Designing a minibinder for an Mrr domain protein

The target is a type IV restriction endonuclease Mrr domain-containing protein from Methanomicrobiales, possibly just one domain of it. Its binding site combines an exposed strand with neighbouring helices and loops.

Target sequence: MYDSLFDITIKRVQSWSPEREYPKEPDYSDDLWRFLSQRISSATVTRDDKNDKKGLDLGIRQDSMYGIRSVGIELKRNFKSARGLKELVGQLETKGRHYDDIIILFIGETSNNMIVKTREWIRGKADPITGISSKHYKIIIKGSKIP

Starting binder, 94 residues: SEVIELTEEEKEFYKRLAKKRILRKLKEKDERNGAPEELRVIDVTVISVELVRAPSPVSGEIVLFVVVTHQELKNGTIIEDLVAIPLSELLKEA

Structure prediction before any mutation:
């Protein structure tokens, strides 16, 4: 598979930089939503967390002959606390179920310990017998260089 | 699948081989695809290496390195990726 929706979305997130510094985390999700909507013409990009609060920060959906493919994005800013980790995991376990694949996007100051614990949680989702997961996760980290 | 224990010396050796191979492959992919300069991989950090025995439909069983990496792009983005490398393929870097 050369151009999966997941791979396309990952590439666009890799190139993303916020237009400016924002005061609140949802403002960064709005910025990313505008950016992706303009650059993933084959899909519909939505703020899934705003309507019925059943989705992650963003949903990317593409119709195909085989049904609808979906990617969810959960954005966390300045992710450094155990409380924040518990919240992230809870959202992934509940709201993440609505997506085929998930991007976890860290921006601002992110502690290494929290990245490690997120990775450990992701790793626990794989089938220990086959090593195959029905859902793929990708962690993308944007550091302090982003304005 | 089954985790095969490695000594700390073996882990360090395989981390060096994994870094060498993965960075080379990523740079080759960037060149092949004409990646924009800002999105090109400039470094790879190998976070962990595990050796795993898993079933294979081709040979009945395959021994794989499961490698967790941080790939740094020129624009400062870091991508965490999990890469599986057959034992025989990684040993070619030695």
């Amino acid at each position: 598979m050369y151009d999966s929706l997941f791979d396309i979305t990952i590439k666009r997130v890799q190139s993303w930089s916020p237009e400016r510094e924002y005061p609140k985390e949802p403002d960064y999700s709005d910025d990313l939503w505008r950016f992706l909507s303009q650059r993933i013409s084959s899909a519909t990009v939505t703020r899934d967390d705003k309507n019925d609060k059943k989705g992650l920060d963003l949903g990317i959906r593409q119709d195909s002959m085989y049904g609808i493919r979906s990617v969810g994005i959960e954005l966390k800013r300045n992710f450094k606390s155990a409380r924040g980790l518990k919240e992230l995991v809870g959202q992934l376990e509940t709201k993440g179920r609505h997506y085929d694949d998930i991007i976890i996007l860290f921006i601002g100051e992110t502690s290494n310990n929290m990245i490690v614990k997120t990775r450990e949680w992701i790793r626990g989702k794989a089938d220990p017998i086959t090593g195959i997961s029905s859902k793929h996760y990708k962690i993308i980290i944007k550091g302090s260089k982003i304005p | 699948s089954e985790v095969i224990e490695l000594t700390e010396e073996e882990k360090e050796f395989y981390k060096r081989l994994a870094k060498k191979r993965i960075l080379r492959k990523l740079k080759e992919k960037d060149e092949r695809n004409g990646a924009p300069e800002e999105l090109r991989v400039i470094d790879v950090t190998v976070i962990s290496v595990e050796l795993v025995r898993a079933p294979s439909p081709v040979s009945g069983e395959i021994v794989l390195f499961v490698v967790v990496t941080h790939q740094e792009l020129k624009n400062g983005t870091i991508i965490e990726d999990l890469v599986a490398i057959p034992l025989s393929e990684l040993l070619k870097e030695a």

At the outset, the binder's third strand pairs with the backbone of target Ile139 and Ile141, while the target's helices present Gln14 and Arg119. All structures and changes in binding described here come from computation, not measurement. Each mutant is made from, and compared with, the parent sequence, meaning the best binder so far.

1. Problem: Thr45, in the binder's first strand, has no lasting contact with the target. Would ordering isoleucine in place of Thr45 give a better binder? Solution: Yes, a far better one is predicted, and it becomes the parent sequence. Ile45 makes no lasting contact either, but the binder repositions. Its Lys29 forms a salt bridge with target Asp7, Ile47 meets target Arg119, and Val52 meets target Ile129, while binder Val68, Leu73 and Asn75 lose contacts. The benefit seems indirect, perhaps through packing within the binder.

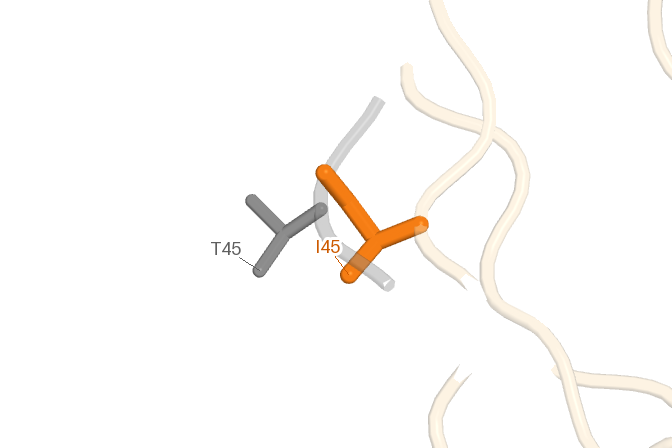
Isoleucine (orange) in place of Thr45 (gray), with no target residue (blue in other close-ups) near enough to draw. Here and below, any dashes link polar atoms that lie close in one sampled model; only those that persist from model to model count as bonds in the text.

2. Problem: Thr69, in the binder's second strand, rests against target Arg119. Can valine in place of Thr69 be regarded as beneficial? Solution: No, it is predicted to be highly detrimental. Val69 loses that contact, and the binder slips back toward its starting contacts through Val68, Leu73 and Asn75. The two side chains are similar in shape, so the threonine hydroxyl probably matters.

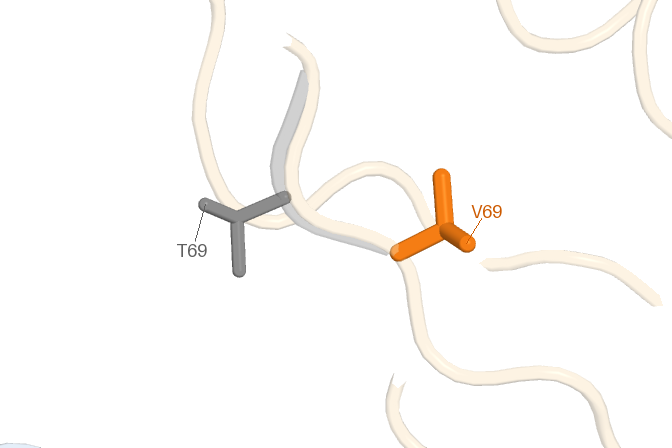
Valine in place of Thr69, with the parent laid onto the new pose and no target residue close enough to show.

3. Problem: Ala35 lies in a binder loop, without steady target contact. What would you anticipate from valine in place of Ala35? Solution: A large decline in predicted binding. Val35 finds no partner, and the binder again shifts toward its starting arrangement. Local contacts do not explain why.

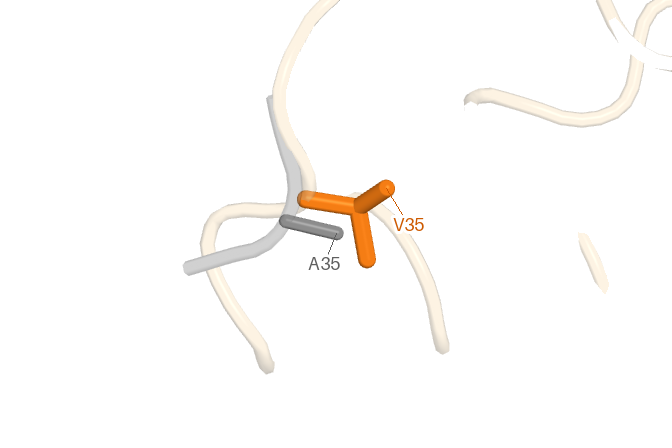
Valine in place of Ala35, with no target residue in range.

4. Problem: Glu80, in the binder's third strand, lies against target Arg119 and Ile139, forming a salt bridge with the first and a backbone hydrogen bond with the second. Does leucine in place of Glu80 favour binding or disfavour it? Solution: It strongly disfavours modelled binding. Leu80 keeps the backbone bond and adds contacts with target Ile115 and Ile141, but its salt bridge is gone, as is that of binder Lys29. Extra hydrophobic contact apparently cannot replace the charge pairing.

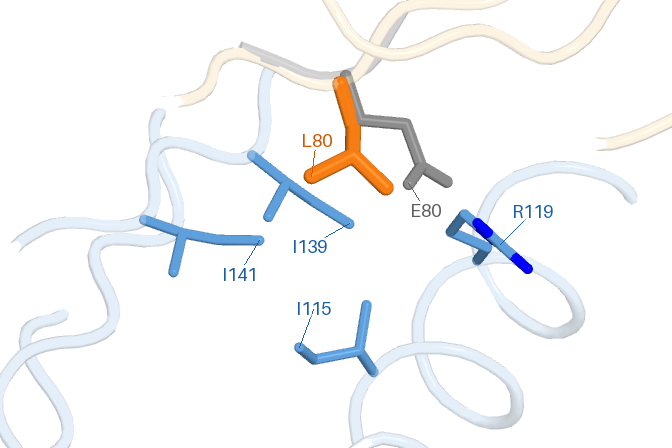
Leucine in place of Glu80, with target Ile115, Arg119, Ile139 and Ile141.

5. Problem: Ile47, in the binder's first strand, leans on target Arg119. Would you expect valine in place of Ile47 to help engagement? Solution: No, it is expected to hinder engagement greatly. Val47 only grazes the arginine, and the binder moves, losing contacts with target Asp7 and Ile129. In this parent, the extra carbon may help hold the binder in position.

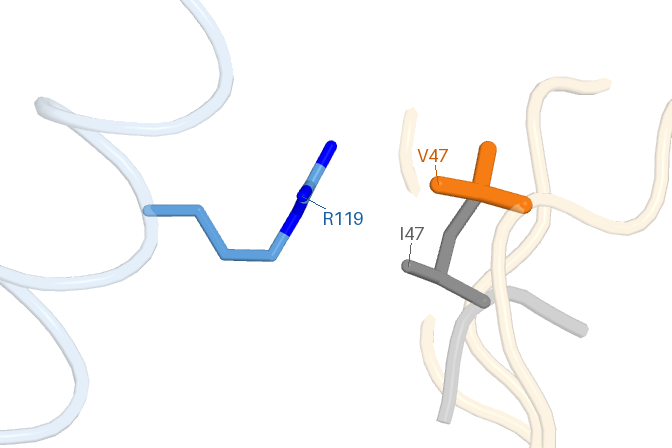
Valine in place of Ile47, beside target Arg119.

6. Problem: Ile78, in the binder's third strand, meets target Ile141 through packing and a backbone hydrogen bond. Would ordering phenylalanine in place of Ile78 give a better binder? Solution: No, a far worse one is predicted. Phe78 keeps both interactions, but binder Gly76 loses its backbone bond to target Gly143, and the salt bridge to target Asp7 disappears. The bulky ring may disturb the neighbouring strand pairing.

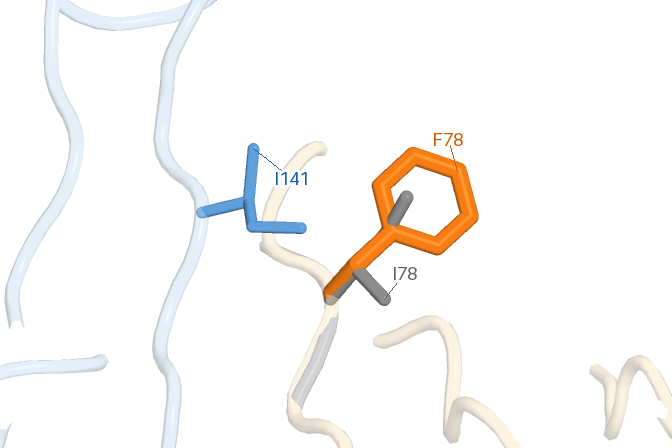
Phenylalanine in place of Ile78, beside target Ile141.

7. Problem: Gln71, in the binder's second strand, just brushes target Arg119. Can valine in place of Gln71 be regarded as beneficial? Solution: No, it is computed to be very detrimental. Val71 has no steady target contact, and the binder returns toward its starting arrangement. Glutamine may support the parent's positioning indirectly.

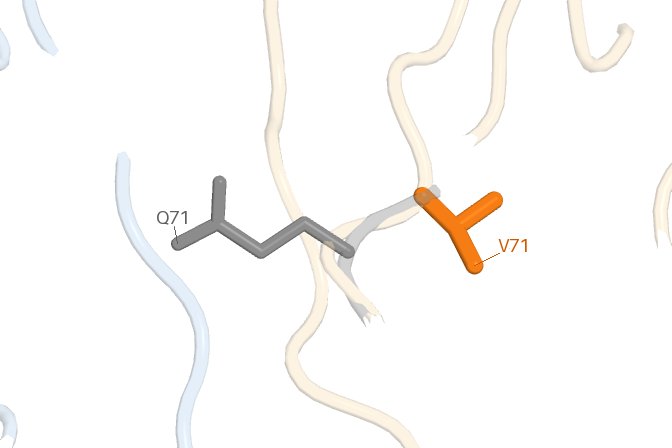
Valine in place of Gln71, with the parent laid onto the new pose and no target residue near enough to draw.

8. Problem: Ala84, in the binder's third strand, sits against target Pro128 and Ile129. What would you anticipate from glutamate in place of Ala84? Solution: A steep predicted decline. Glu84 merely skims target Gly131, and binder Pro57, Val67 and Leu82 lose contacts with the same loop. This hydrophobic patch probably accommodates a larger, charged side chain poorly.

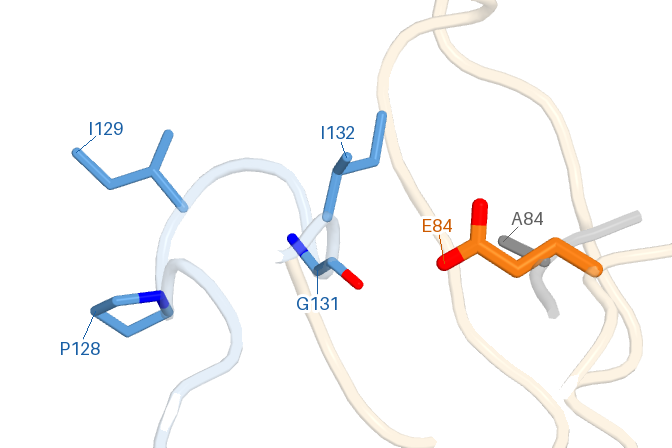
Glutamate in place of Ala84, with target Pro128, Ile129, Gly131 and Ile132.

9. Problem: Lys74, in the binder's second strand, lies against target Gln14. Does tyrosine in place of Lys74 favour binding or disfavour it? Solution: It favours predicted binding, and this mutant, which retains Ile45, becomes the parent sequence. Tyr74 touches the same glutamine, so no new partner explains the gain. Its ring may offer a broader, more rigid surface than lysine does.

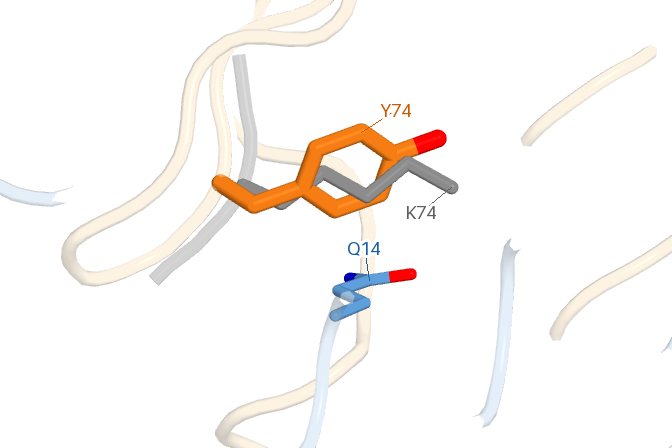
Tyrosine in place of Lys74, beside target Gln14.

10. Problem: Asn33, in the binder's first helix, scarcely reaches target Asp3 and Lys11. Would you expect glutamine in place of Asn33 to help engagement? Solution: No, modelled engagement seems unaffected, and the mutation is not kept. Gln33 touches and hydrogen bonds to target Asp3, but that bond may gain little over bonding with water.

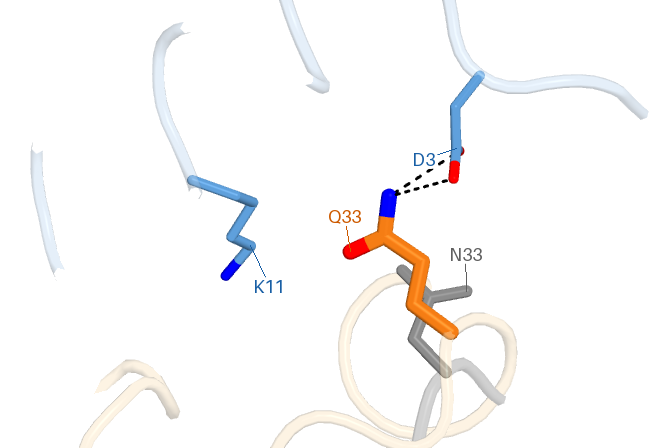
Glutamine in place of Asn33, with target Asp3 and Lys11.

11. Problem: Binder Glu80 pairs with the charge of target Arg119 and the backbone of target Ile139. Would ordering proline in place of Glu80 give a better binder? Solution: No, the prediction is far worse. The mutant cannot be placed reliably on the target. Proline lacks both the charge and a backbone amide hydrogen, so it probably disrupts salt bridge and strand pairing together.

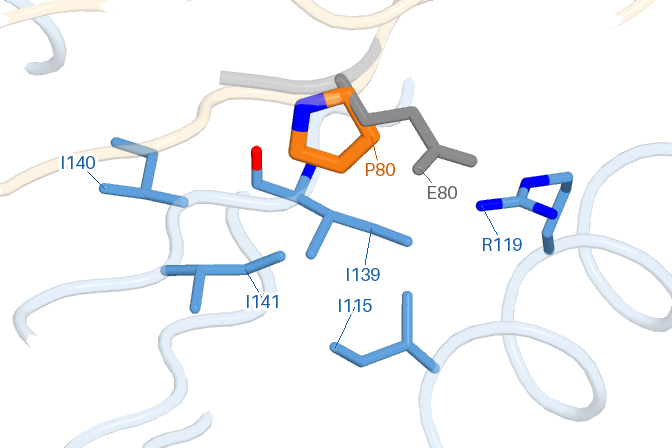
Proline in place of Glu80, laid onto the parent's pose, with target Ile115, Arg119 and Ile139 to Ile141.

12. Problem: Leu39, in a binder loop, touches target Gln14 and Ser15, and its backbone hydrogen bonds to that glutamine. Can isoleucine in place of Leu39 be regarded as beneficial? Solution: No, it is predicted to be inconsequential, so leucine stays. Ile39 rests against target Lys11 and Gln14, apparently an even trade between similar side chains.

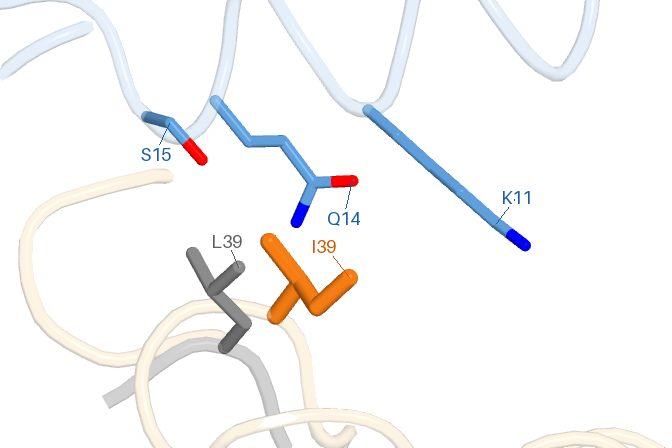
Isoleucine in place of Leu39, with target Lys11, Gln14 and Ser15.

13. Problem: Binder Gln71 makes only glancing contact with target Arg119. What would you anticipate from aspartate in place of Gln71? Solution: A large decline in computed binding. Asp71 gains a salt bridge with target Lys145, while binder Asp81 loses its hydrogen bond to target His136. Since valine also fares badly, the position may prefer a longer, neutral polar side chain.

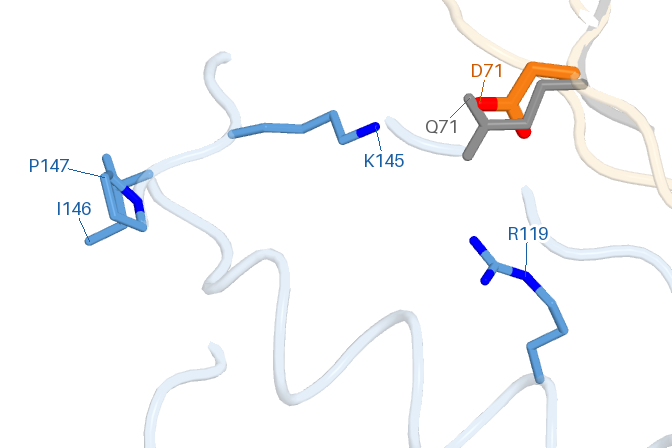
Aspartate in place of Gln71, with target Arg119, Lys145, Ile146 and Pro147.

14. Problem: Binder Glu80 contacts target Ile139 and forms a salt bridge with target Arg119. Does lysine in place of Glu80 favour binding or disfavour it? Solution: It heavily disfavours predicted binding. No dependable bound arrangement emerges. Lysine probably repels the arginine, and like leucine and proline it removes the negative charge.

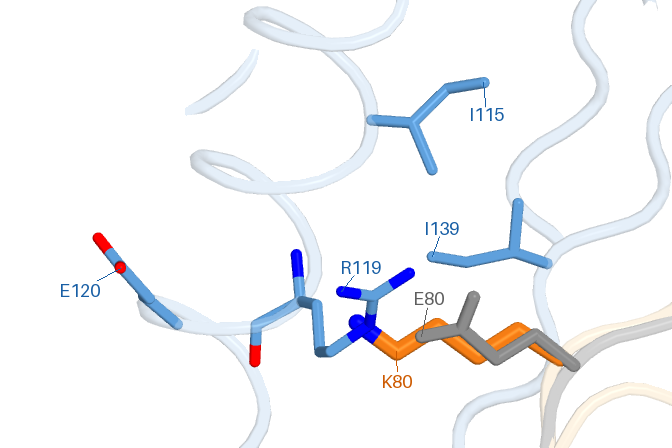
Lysine in place of Glu80, laid onto the parent's pose, with target Ile115, Arg119, Glu120 and Ile139.

15. Problem: Asp30, in the binder's first helix, has no persistent target contact. Would you expect glutamate in place of Asp30 to help engagement? Solution: No, predicted engagement is about the same, and the parent stands. Glu30 also lacks a steady partner. Elsewhere, gains such as a salt bridge from binder Lys29 to target Asp3 may offset losses such as binder Tyr74's contact with target Gln14.

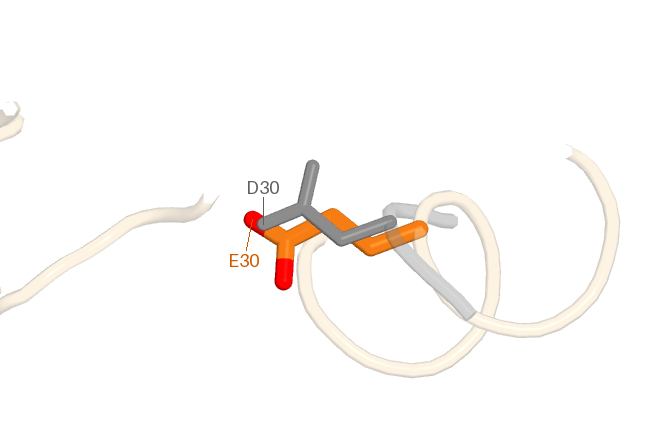
Glutamate in place of Asp30, with no target residue close enough to show.

16. Problem: Binder Ile47 still leans on target Arg119, in a parent that now carries Tyr74. Would ordering valine in place of Ile47 give a better binder? Solution: No, an equivalent one is predicted, and isoleucine stays. This time Val47 keeps the arginine contact. Tyr74 is the only difference from mutant 5, so it may steady the binder enough to tolerate the shorter side chain.

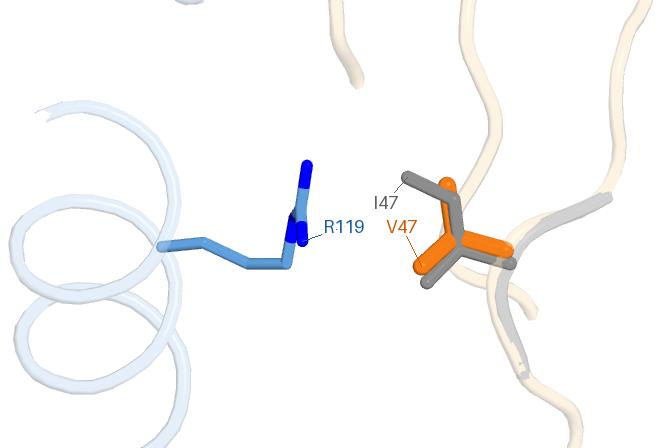
Valine in place of Ile47, next to target Arg119.

The best design is mutant 9, with isoleucine in place of Thr45 and tyrosine in place of Lys74. Its predicted binding is far better than the starting binder's, and its interface is modelled with confidence.

Final sequence: SEVIELTEEEKEFYKRLAKKRILRKLKEKDERNGAPEELRVIDVIVISVELVRAPSPVSGEIVLFVVVTHQELYNGTIIEDLVAIPLSELLKEA

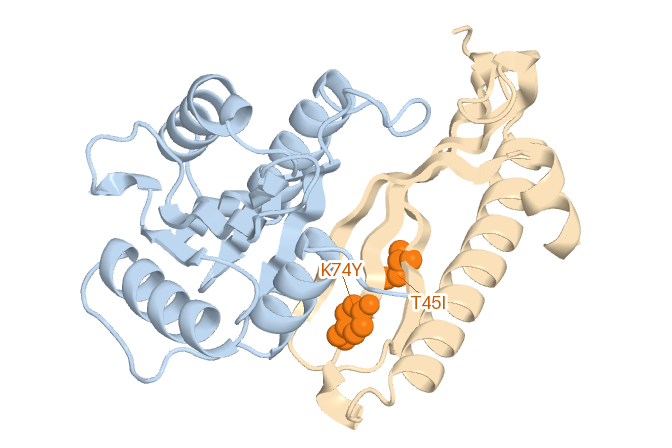
The final complex, with the target pale blue, the binder pale orange, and binder Ile45 and Tyr74 as orange spheres.

What does this target want from a binder? The predictions favour a paired backbone, with binder Gly76, Ile78 and Glu80 bonded to target Gly143, Ile141 and Ile139, and a salt bridge from binder Asp81 to target Lys138. Around target Arg119, they favour a negative charge at binder position 80, threonine at 69 and a branched hydrophobic residue at 47, where isoleucine suits both parents tested. Target Pro128 and Ile129 take a nonpolar surface that includes the binder's small Ala84, and target Gln14 is better served by tyrosine than lysine at binder position 74. Binder Ile45, Ala35 and Gln71 are favoured despite little or no direct contact.

In the binder, the predictions argue against removing the charge at 80, adding a ring at 78, putting glutamate at 84 or shortening the side chain at 71. Added contacts alone do not guarantee better predicted binding.